Biochemist: The target is an ArsR family transcriptional regulator from the Bacteroidota/Chlorobiota group, and the binder is a 94-residue minibinder.

Target: MAETETITRNQKKIARYARAMAHPVRVYVLELLSRQNCCYSGDLSEHLPVAKSTLSQHLKELKEAGLIQGEIEAPRIRYCLNRENWKEAQELLKHFLSI

Starting binder: SVTLKELAKKVRKFHADAFDWAIDGPTLKGLDKLEKRLRKLEKDYKELKGSEDKKLVKKIGRTLRNTKIYFKQQRKELEKEEKKRKKKGIHHNN

The two are predicted to dock like this:
Amino acid sequence: MAETETITRNQKKIARYARAMAHPVRVYVLELLSRQNCCYSGDLSEHLPVAKSTLSQHLKELKEAGLIQGEIEAPRIRYCLNRENWKEAQELLKHFLSI
Amino acid sequence: SVTLKELAKKVRKFHADAFDWAIDGPTLKGLDKLEKRLRKLEKDYKELKGSEDKKLVKKIGRTLRNTKIYFKQQRKELEKEEKKRKKKGIHHNN
Repeated sequence: MAETETITRNQKKIARYARAMAHPVRVYVLELLSRQNCCYSGDLSEHLPVAKSTLSQHLKELKEAGLIQGEIEAPRIRYCLNRENWKEAQELLKHFLSI
Repeated sequence: SVTLKELAKKVRKFHADAFDWAIDGPTLKGLDKLEKRLRKLEKDYKELKGSEDKKLVKKIGRTLRNTKIYFKQQRKELEKEEKKRKKKGIHHNN
């Protein structure tokens, strides 16, 4: 651990999750995936009025924040909510917003 | 002399990179690099598939097999698209 850690691990996580949610397309994707009991294998571009390259960038942002993960299941790609991190994001943000 | 746990870590990283390649505009050049990595992982897997942790061995095997099938399908599509570009006399990145 750094000796002079003014910003806490939880503050860094809150910022990471909040930044990932700071776009309506990414909010839509997270809501869609949260309603699924399993990974989503449909075409996300059918639900969103954005170019495929723009959607790809949004998915990469969510993946880098740890909120989603991908799975290759030939012949398709599947998109999965990271349930553990989603729960953590809910708990951290709820607590933070209640102070 | 790779351990099963070390192989599992490499396979997870490989799978994440393969997924990123698939969504970021897949290319034949990127596929060639990924297939080279896959062959090395398959070699290590063959040496370790008799390990005690049968659940982890099965998970690794499934990941490698599914990714290999996906790569074969994507190569066919990417090569077909390259043929179309060459017939039109238009070349981009390949």

Where do they meet?

Structural biologist: Along a target helix bearing Ser56, Lys60 and Lys63, and the strands and loop running from Ile68 to Tyr79. All structures and binding outcomes here are computed predictions, not measurements.

Biochemist: Each step alters the template, our best binder so far. First comes F19W+T67I. Phe19 rests against target Lys63, Gly70, Ile77 and Tyr79, while Thr67 grazes target Ile72. True or false: variant and template bind about equally?

Structural biologist: False; predicted binding is far worse. No reliable pose emerges, so contacts cannot explain why.

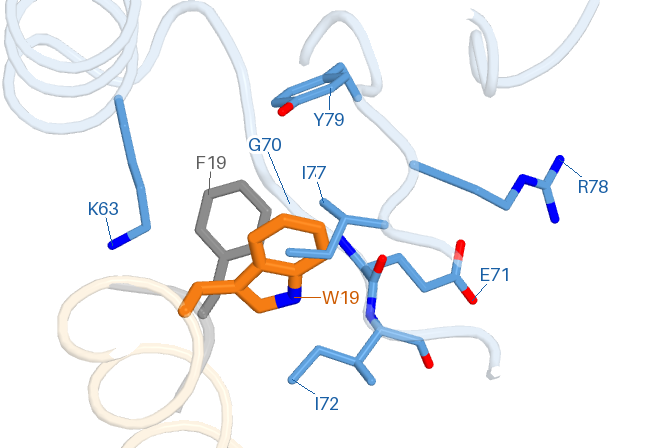
F19W overlaid on the template pose, with the old side chain gray, the new one orange and target residues, including Lys63, Ile77 and Tyr79, blue. Each close-up shows one of several predicted models, with close polar atoms joined by dashes; the discussion ignores those that don't recur across predictions.

Biochemist: F19W+D24E also replaces Asp24, a loop residue that hydrogen-bonds to target Ser56 and forms a salt bridge with target Lys60. Does binding weaken or strengthen?

Structural biologist: It weakens sharply in the prediction. The binder's placement is uncertain, and neither swap can be blamed alone.

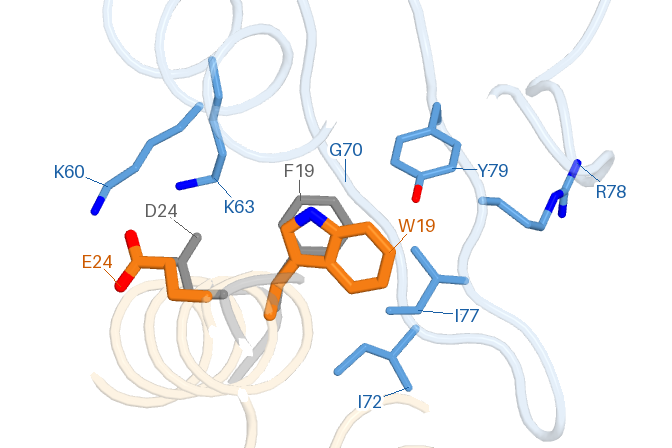
F19W+D24E overlaid near target Lys60, Lys63 and Tyr79.

Biochemist: Suppose the template acquires F19W+D20S, replacing Asp20, which pairs with target Lys63 from helix 1. Which way would binding move?

Structural biologist: Upward, the models suggest, making this the template. Trp19 keeps the phenylalanine's contacts, adds target Ile68, Gln69 and Glu71, and hydrogen-bonds to the target's Arg78 backbone. Its larger ring and NH donor plausibly suit these strands. Ser20 touches target Lys63, which now pairs with Asp24 as that residue gives up its earlier two bonds.

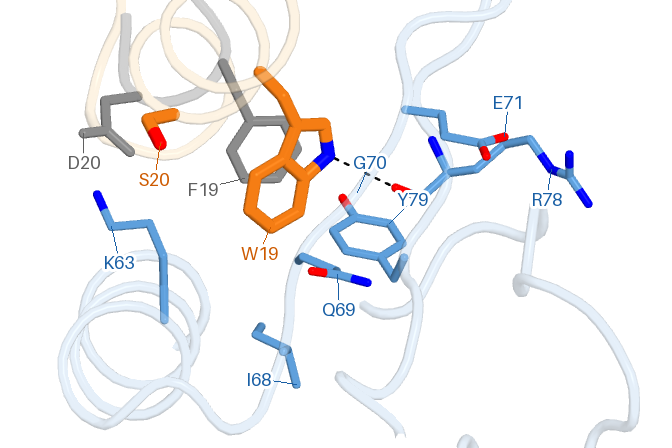
F19W+D20S with target Lys63, Ile68, Gln69 and Arg78.

Biochemist: In A18P+D24R, Ala18 only brushes target Ile72, while Asp24 meets target Lys60 and Lys63. Is it true that binding stays about equal?

Structural biologist: No, it is predicted to be much worse, with no dependable pose. Proline may disrupt helix 1, and arginine may repel the lysines.

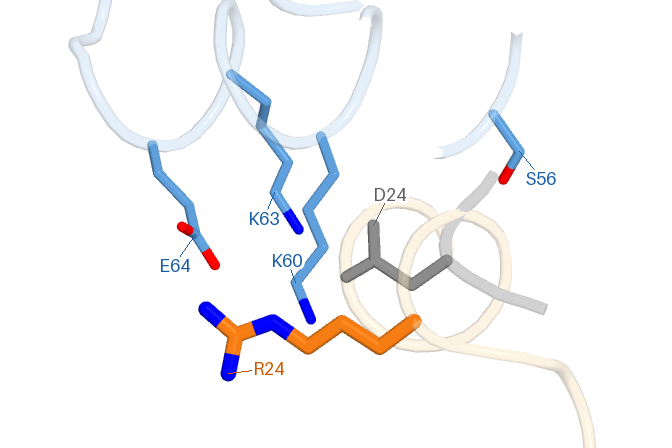
D24R overlaid near target Lys60 and Lys63.

Biochemist: Ile23 touches target Leu59 and makes a backbone hydrogen bond to target Ser56. Gln73, in helix 3, lies against target Pro75. Does I23T+Q73V weaken or strengthen binding?

Structural biologist: It greatly weakens computed binding, leaving the complex unresolved. Threonine may offer too little nonpolar surface, and valine generally suits helices poorly.

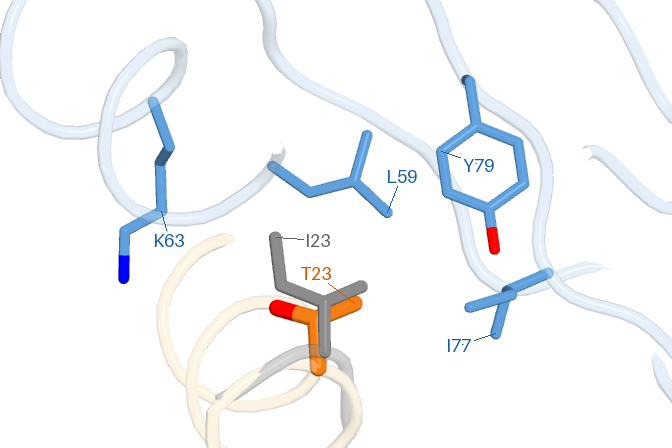
I23T overlaid near target Leu59 and Tyr79.

Biochemist: A18I+Y70E changes Ala18, at the interface's edge, and Tyr70, which reaches from helix 3 to target Ile72, Pro75 and Ile77. Where would binding go?

Structural biologist: Far downward in the models, with no credible placement. Glutamate probably suits that nonpolar patch badly, though the isoleucine could contribute.

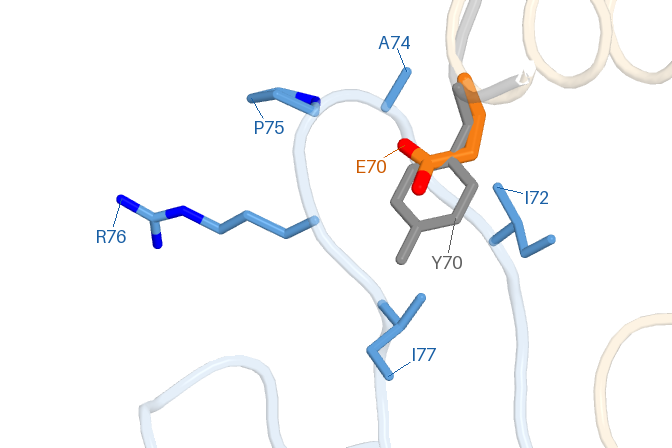
Y70E overlaid near target Ile72, Pro75 and Ile77.

Biochemist: A22R+Y70K replaces the same tyrosine and Ala22, which skims target Ile77. I claim about equal binding. True?

Structural biologist: False; expected binding is far worse, and the pose is undefined. Both swaps bring long, charged chains toward hydrophobic surface, a likely cost.

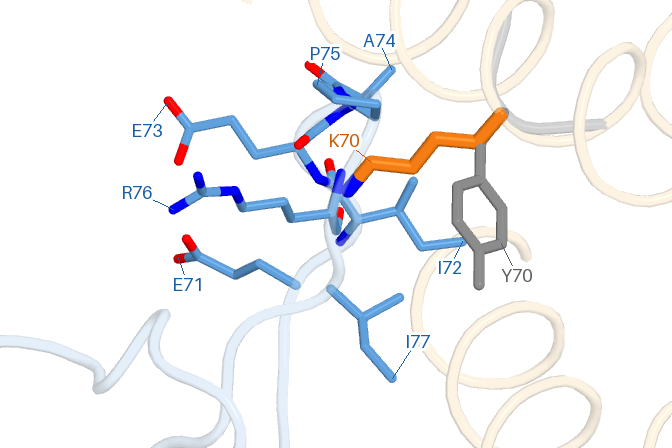
Y70K overlaid near target Ile72, Pro75 and Ile77.

Biochemist: A22L+D24E enlarges that alanine and lengthens the acid paired with target Lys63. Weaker or stronger?

Structural biologist: Much weaker, by prediction, with no trustworthy contacts. Leucine may crowd target Ile77, but this step doesn't isolate it.

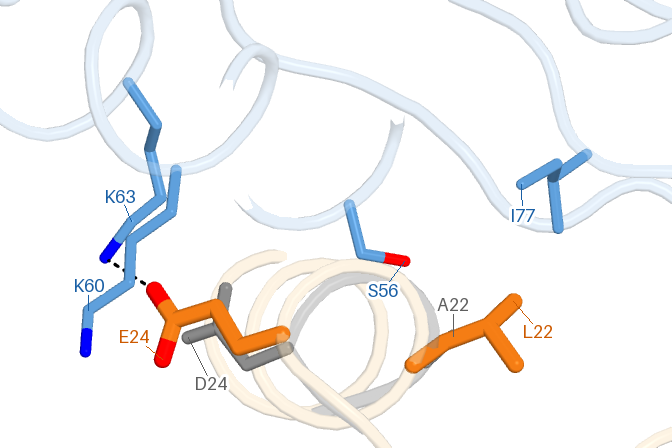
A22L+D24E with target Lys60, Lys63 and Ile77.

Biochemist: Imagine T67I alone, in helix 3, where threonine hardly reaches target Ile72. Which way would binding move?

Structural biologist: Upward in the prediction, and the swap joins the template. Ile67 settles against target Ile72, probably a better hydrophobic match. Both swaps from the first step are now present, so their value seems to depend on having Ser20 in place of Asp20.

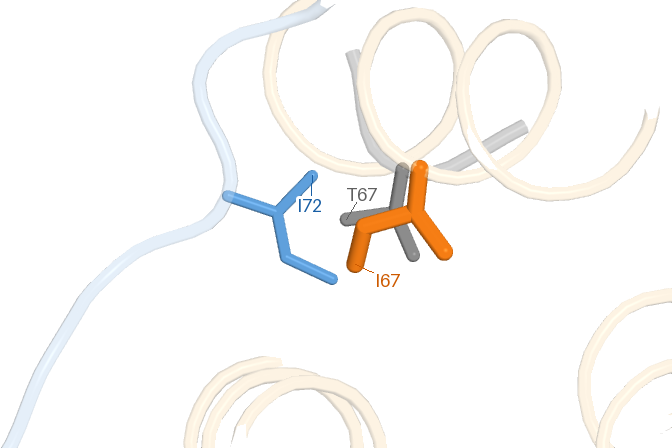
T67I beside target Ile72.

Biochemist: W19F+D24N replaces the tryptophan spanning the target strands and the aspartate paired with target Lys63. About equal binding, true or false?

Structural biologist: False; modelled binding is far worse. Phe19 lacks the hydrogen bond and the contacts with target Ile68 and Glu71. Asn24 touches target Lys60 but makes no salt bridge, and binder His15 stops packing against target Ile72. Each loss may contribute.

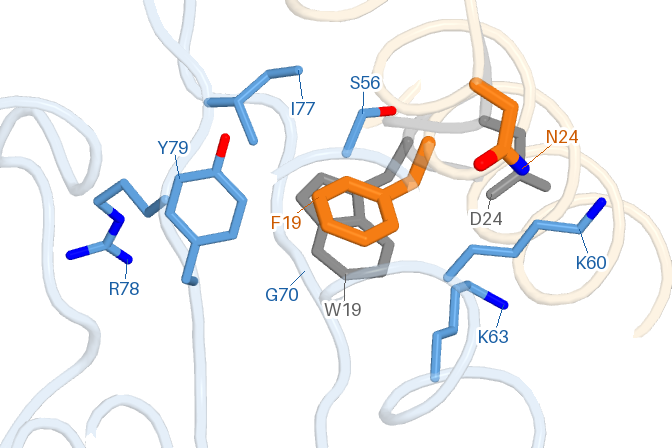
W19F+D24N with target Lys60, Lys63 and Arg78.

Biochemist: His15, in helix 1, lies against target Glu71 and Ile72, hydrogen-bonding to the latter's backbone. Gln73 touches target Pro75. Does H15N+Q73W weaken or strengthen binding?

Structural biologist: It weakens predicted binding. Asn15 keeps the hydrogen bond but no longer packs against target Ile72, and Trp73 finds no lasting contact. Lost packing is the likely cost.

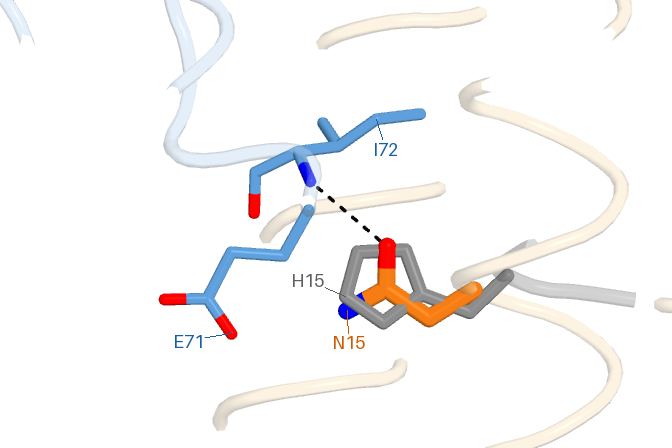
H15N beside target Glu71 and Ile72.

Biochemist: Ala22 now sits against target Ile77, and Asn66, in helix 3, hydrogen-bonds to the target's Ala74 backbone. Where would A22L+N66Y take binding?

Structural biologist: Steeply downward in the models, without a settled pose. Either larger side chain might be hard to accommodate.

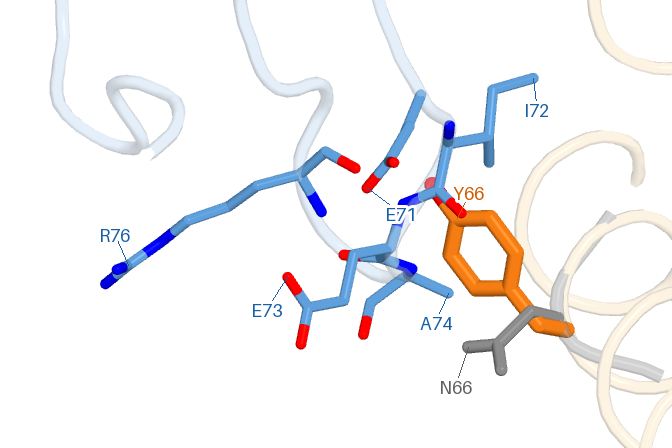
N66Y overlaid near target Glu73 and Ala74.

Biochemist: N66H+Q73L alters the residues touching target Ala74 and Pro75. Is it true that variant and template bind about equally?

Structural biologist: No, the variant is predicted to bind better and becomes the template. His66 keeps the backbone bond and adds contact with target Glu73. Leu73 rests on target Pro75, plausibly a good nonpolar match. Either swap could account for the gain.

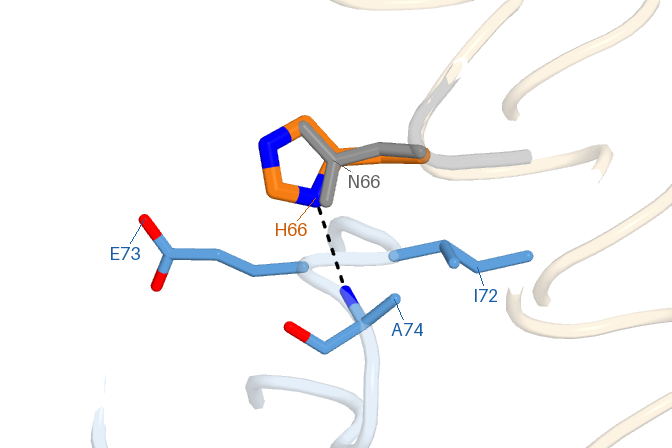
N66H beside target Ile72, Glu73 and Ala74.

Biochemist: Does A22N+Y70Q, changing two residues that touch target Ile77, weaken or strengthen binding?

Structural biologist: Computed binding weakens severely, and no clear arrangement appears. Even uncharged polar side chains seem ill suited to this patch.

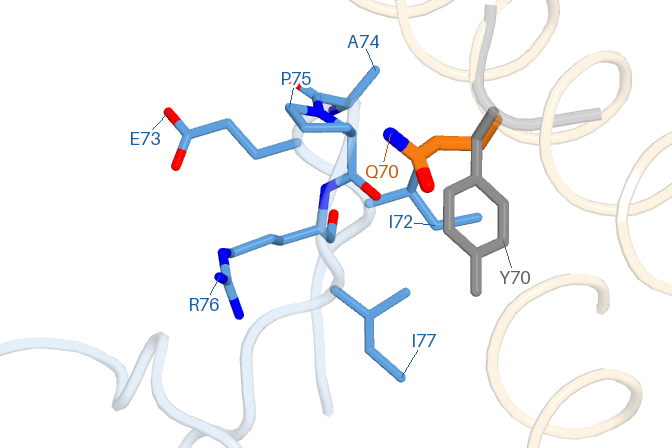
Y70Q overlaid near target Ile72, Pro75 and Ile77.

Biochemist: Suppose W19F+D24M replaces the residues bonded to target Arg78 and Lys63. Which direction then?

Structural biologist: Far downward, by prediction. Phe19 covers less of the strands, and Met24 touches target Ser56 and Lys60. The hydrogen bond and salt bridge again vanish together, probably explaining the drop.

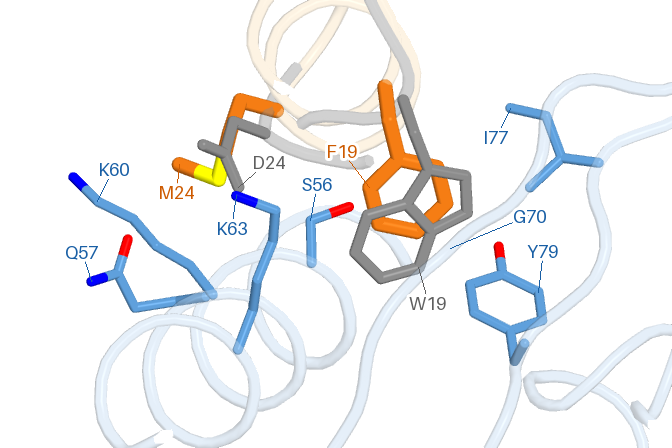
W19F+D24M with target Ser56, Lys60, Lys63 and Tyr79.

Biochemist: H66L+Y70I replaces the histidine bonded to target Ala74 and the tyrosine on the nonpolar patch. True or false: about equal?

Structural biologist: False; expected binding is much worse, with no convincing pose. Hydrophobicity alone may not suffice, since leucine's side chain cannot hydrogen-bond and isoleucine lacks a broad ring.

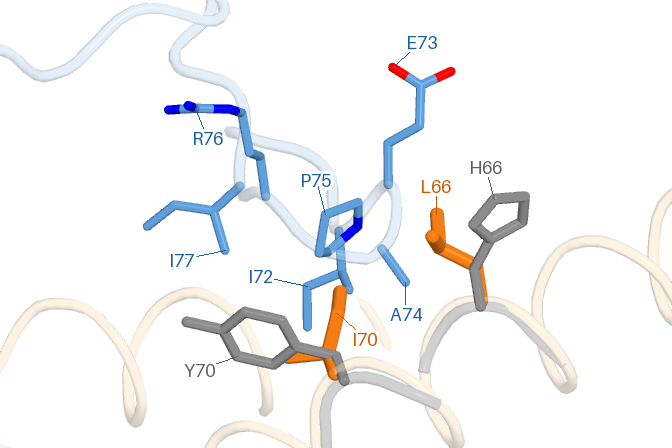
H66L+Y70I overlaid near target Ile72, Ala74 and Pro75.

Biochemist: Tyr70 and Leu73 both lean on target Pro75. Does Y70P+L73E weaken or strengthen binding?

Structural biologist: It weakens markedly in the models, and the placement is unreliable. Proline probably distorts helix 3 besides removing the ring, while glutamate brings charge to a nonpolar contact.

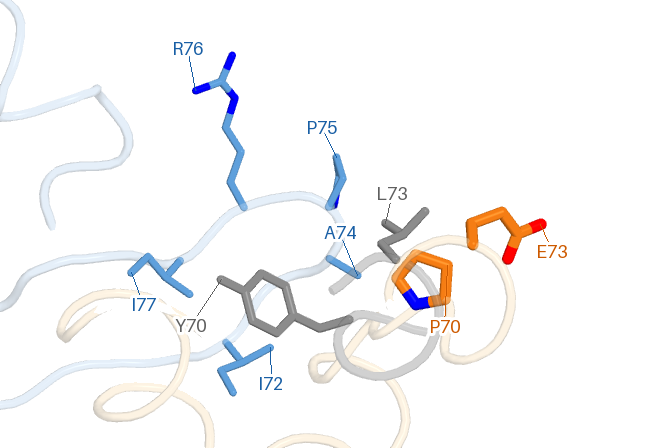
Y70P+L73E overlaid near target Ile72, Pro75 and Ile77.

Biochemist: Asp24 touches target Lys60 and pairs with target Lys63, whereas Arg85, in helix 3, has no stable target contact. Where would D24E+R85A move binding?

Structural biologist: Upward, as modelled, so both enter the template. Glu24 keeps the aspartate's contacts and Ala85 makes no lasting ones. Trp19 loses its contact with target Ile77, and Ser20 with target Lys63. The contacts don't explain this gain.

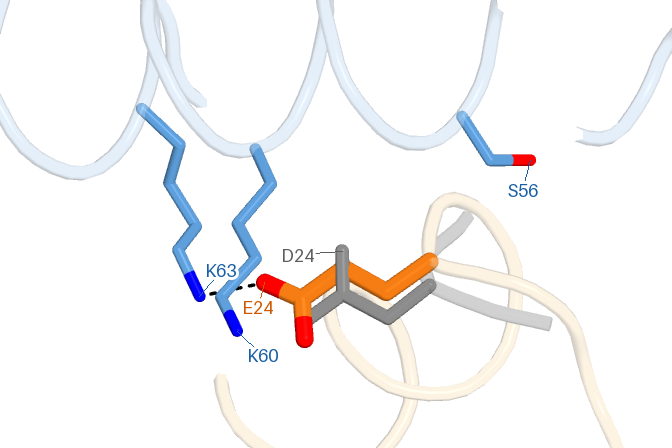
D24E beside target Ser56, Lys60 and Lys63.

Biochemist: In D44L+H66S, Asp44 in helix 2 has no persistent target contact, and His66 meets target Glu73 and Ala74. About equal binding, true or false?

Structural biologist: True, predicted binding is about equal, and the template stays. Ser66 loses contact with target Glu73 but keeps the backbone bond, which may matter more than size. Ser20 touches target Lys63 again.

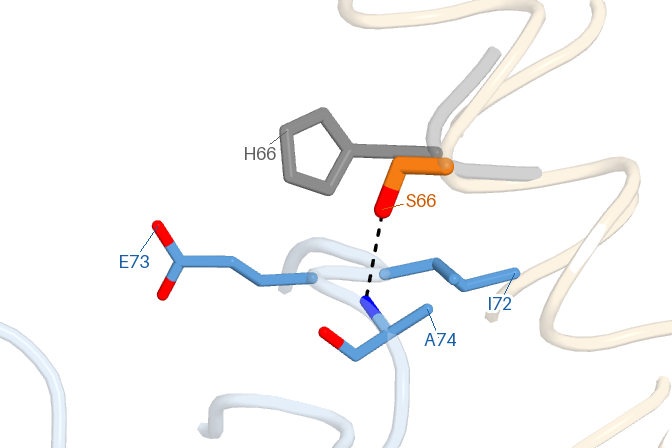
H66S beside target Ile72, Glu73 and Ala74.

Biochemist: Which design is best overall?

Structural biologist: The one carrying F19W+D20S+D24E+N66H+T67I+Q73L+R85A. It is predicted to bind far better than the start, with a confidently modelled interface.

Its sequence: SVTLKELAKKVRKFHADAWSWAIEGPTLKGLDKLEKRLRKLEKDYKELKGSEDKKLVKKIGRTLRHIKIYFKLQRKELEKEEKKAKKKGIHHNN

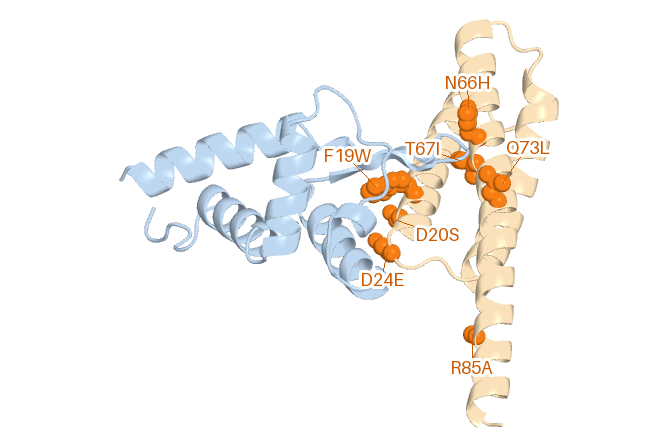
The whole final complex, with the target pale blue, the binder pale orange and side chains that differ from the start as orange spheres.

Biochemist: So what does this target want from a binder?

Structural biologist: In helix 1, the predictions favor Trp19, accompanied by Ser20, spanning the target strands and bonding to their backbone. His15 adds another backbone bond, a small Ala22 fits against target Ile77, and Ile23 meets target Leu59 and Tyr79. In the binder's loop, they favor an acid at 24 facing target Lys63.

In helix 3, they favor Tyr70 on the nonpolar patch, flanked by hydrophobic Ile67 and Leu73, with a modestly sized hydrogen-bond donor at 66. Binder Arg62 pairs with target Glu73 and binder Ile69 touches target Ala74, though no step tests either.

They disfavor replacing Tyr70, enlarging Ala22, putting proline in the helices, and losing the tryptophan and the acid together. Nearly all the swaps come in pairs, so these preferences for single positions remain inferences.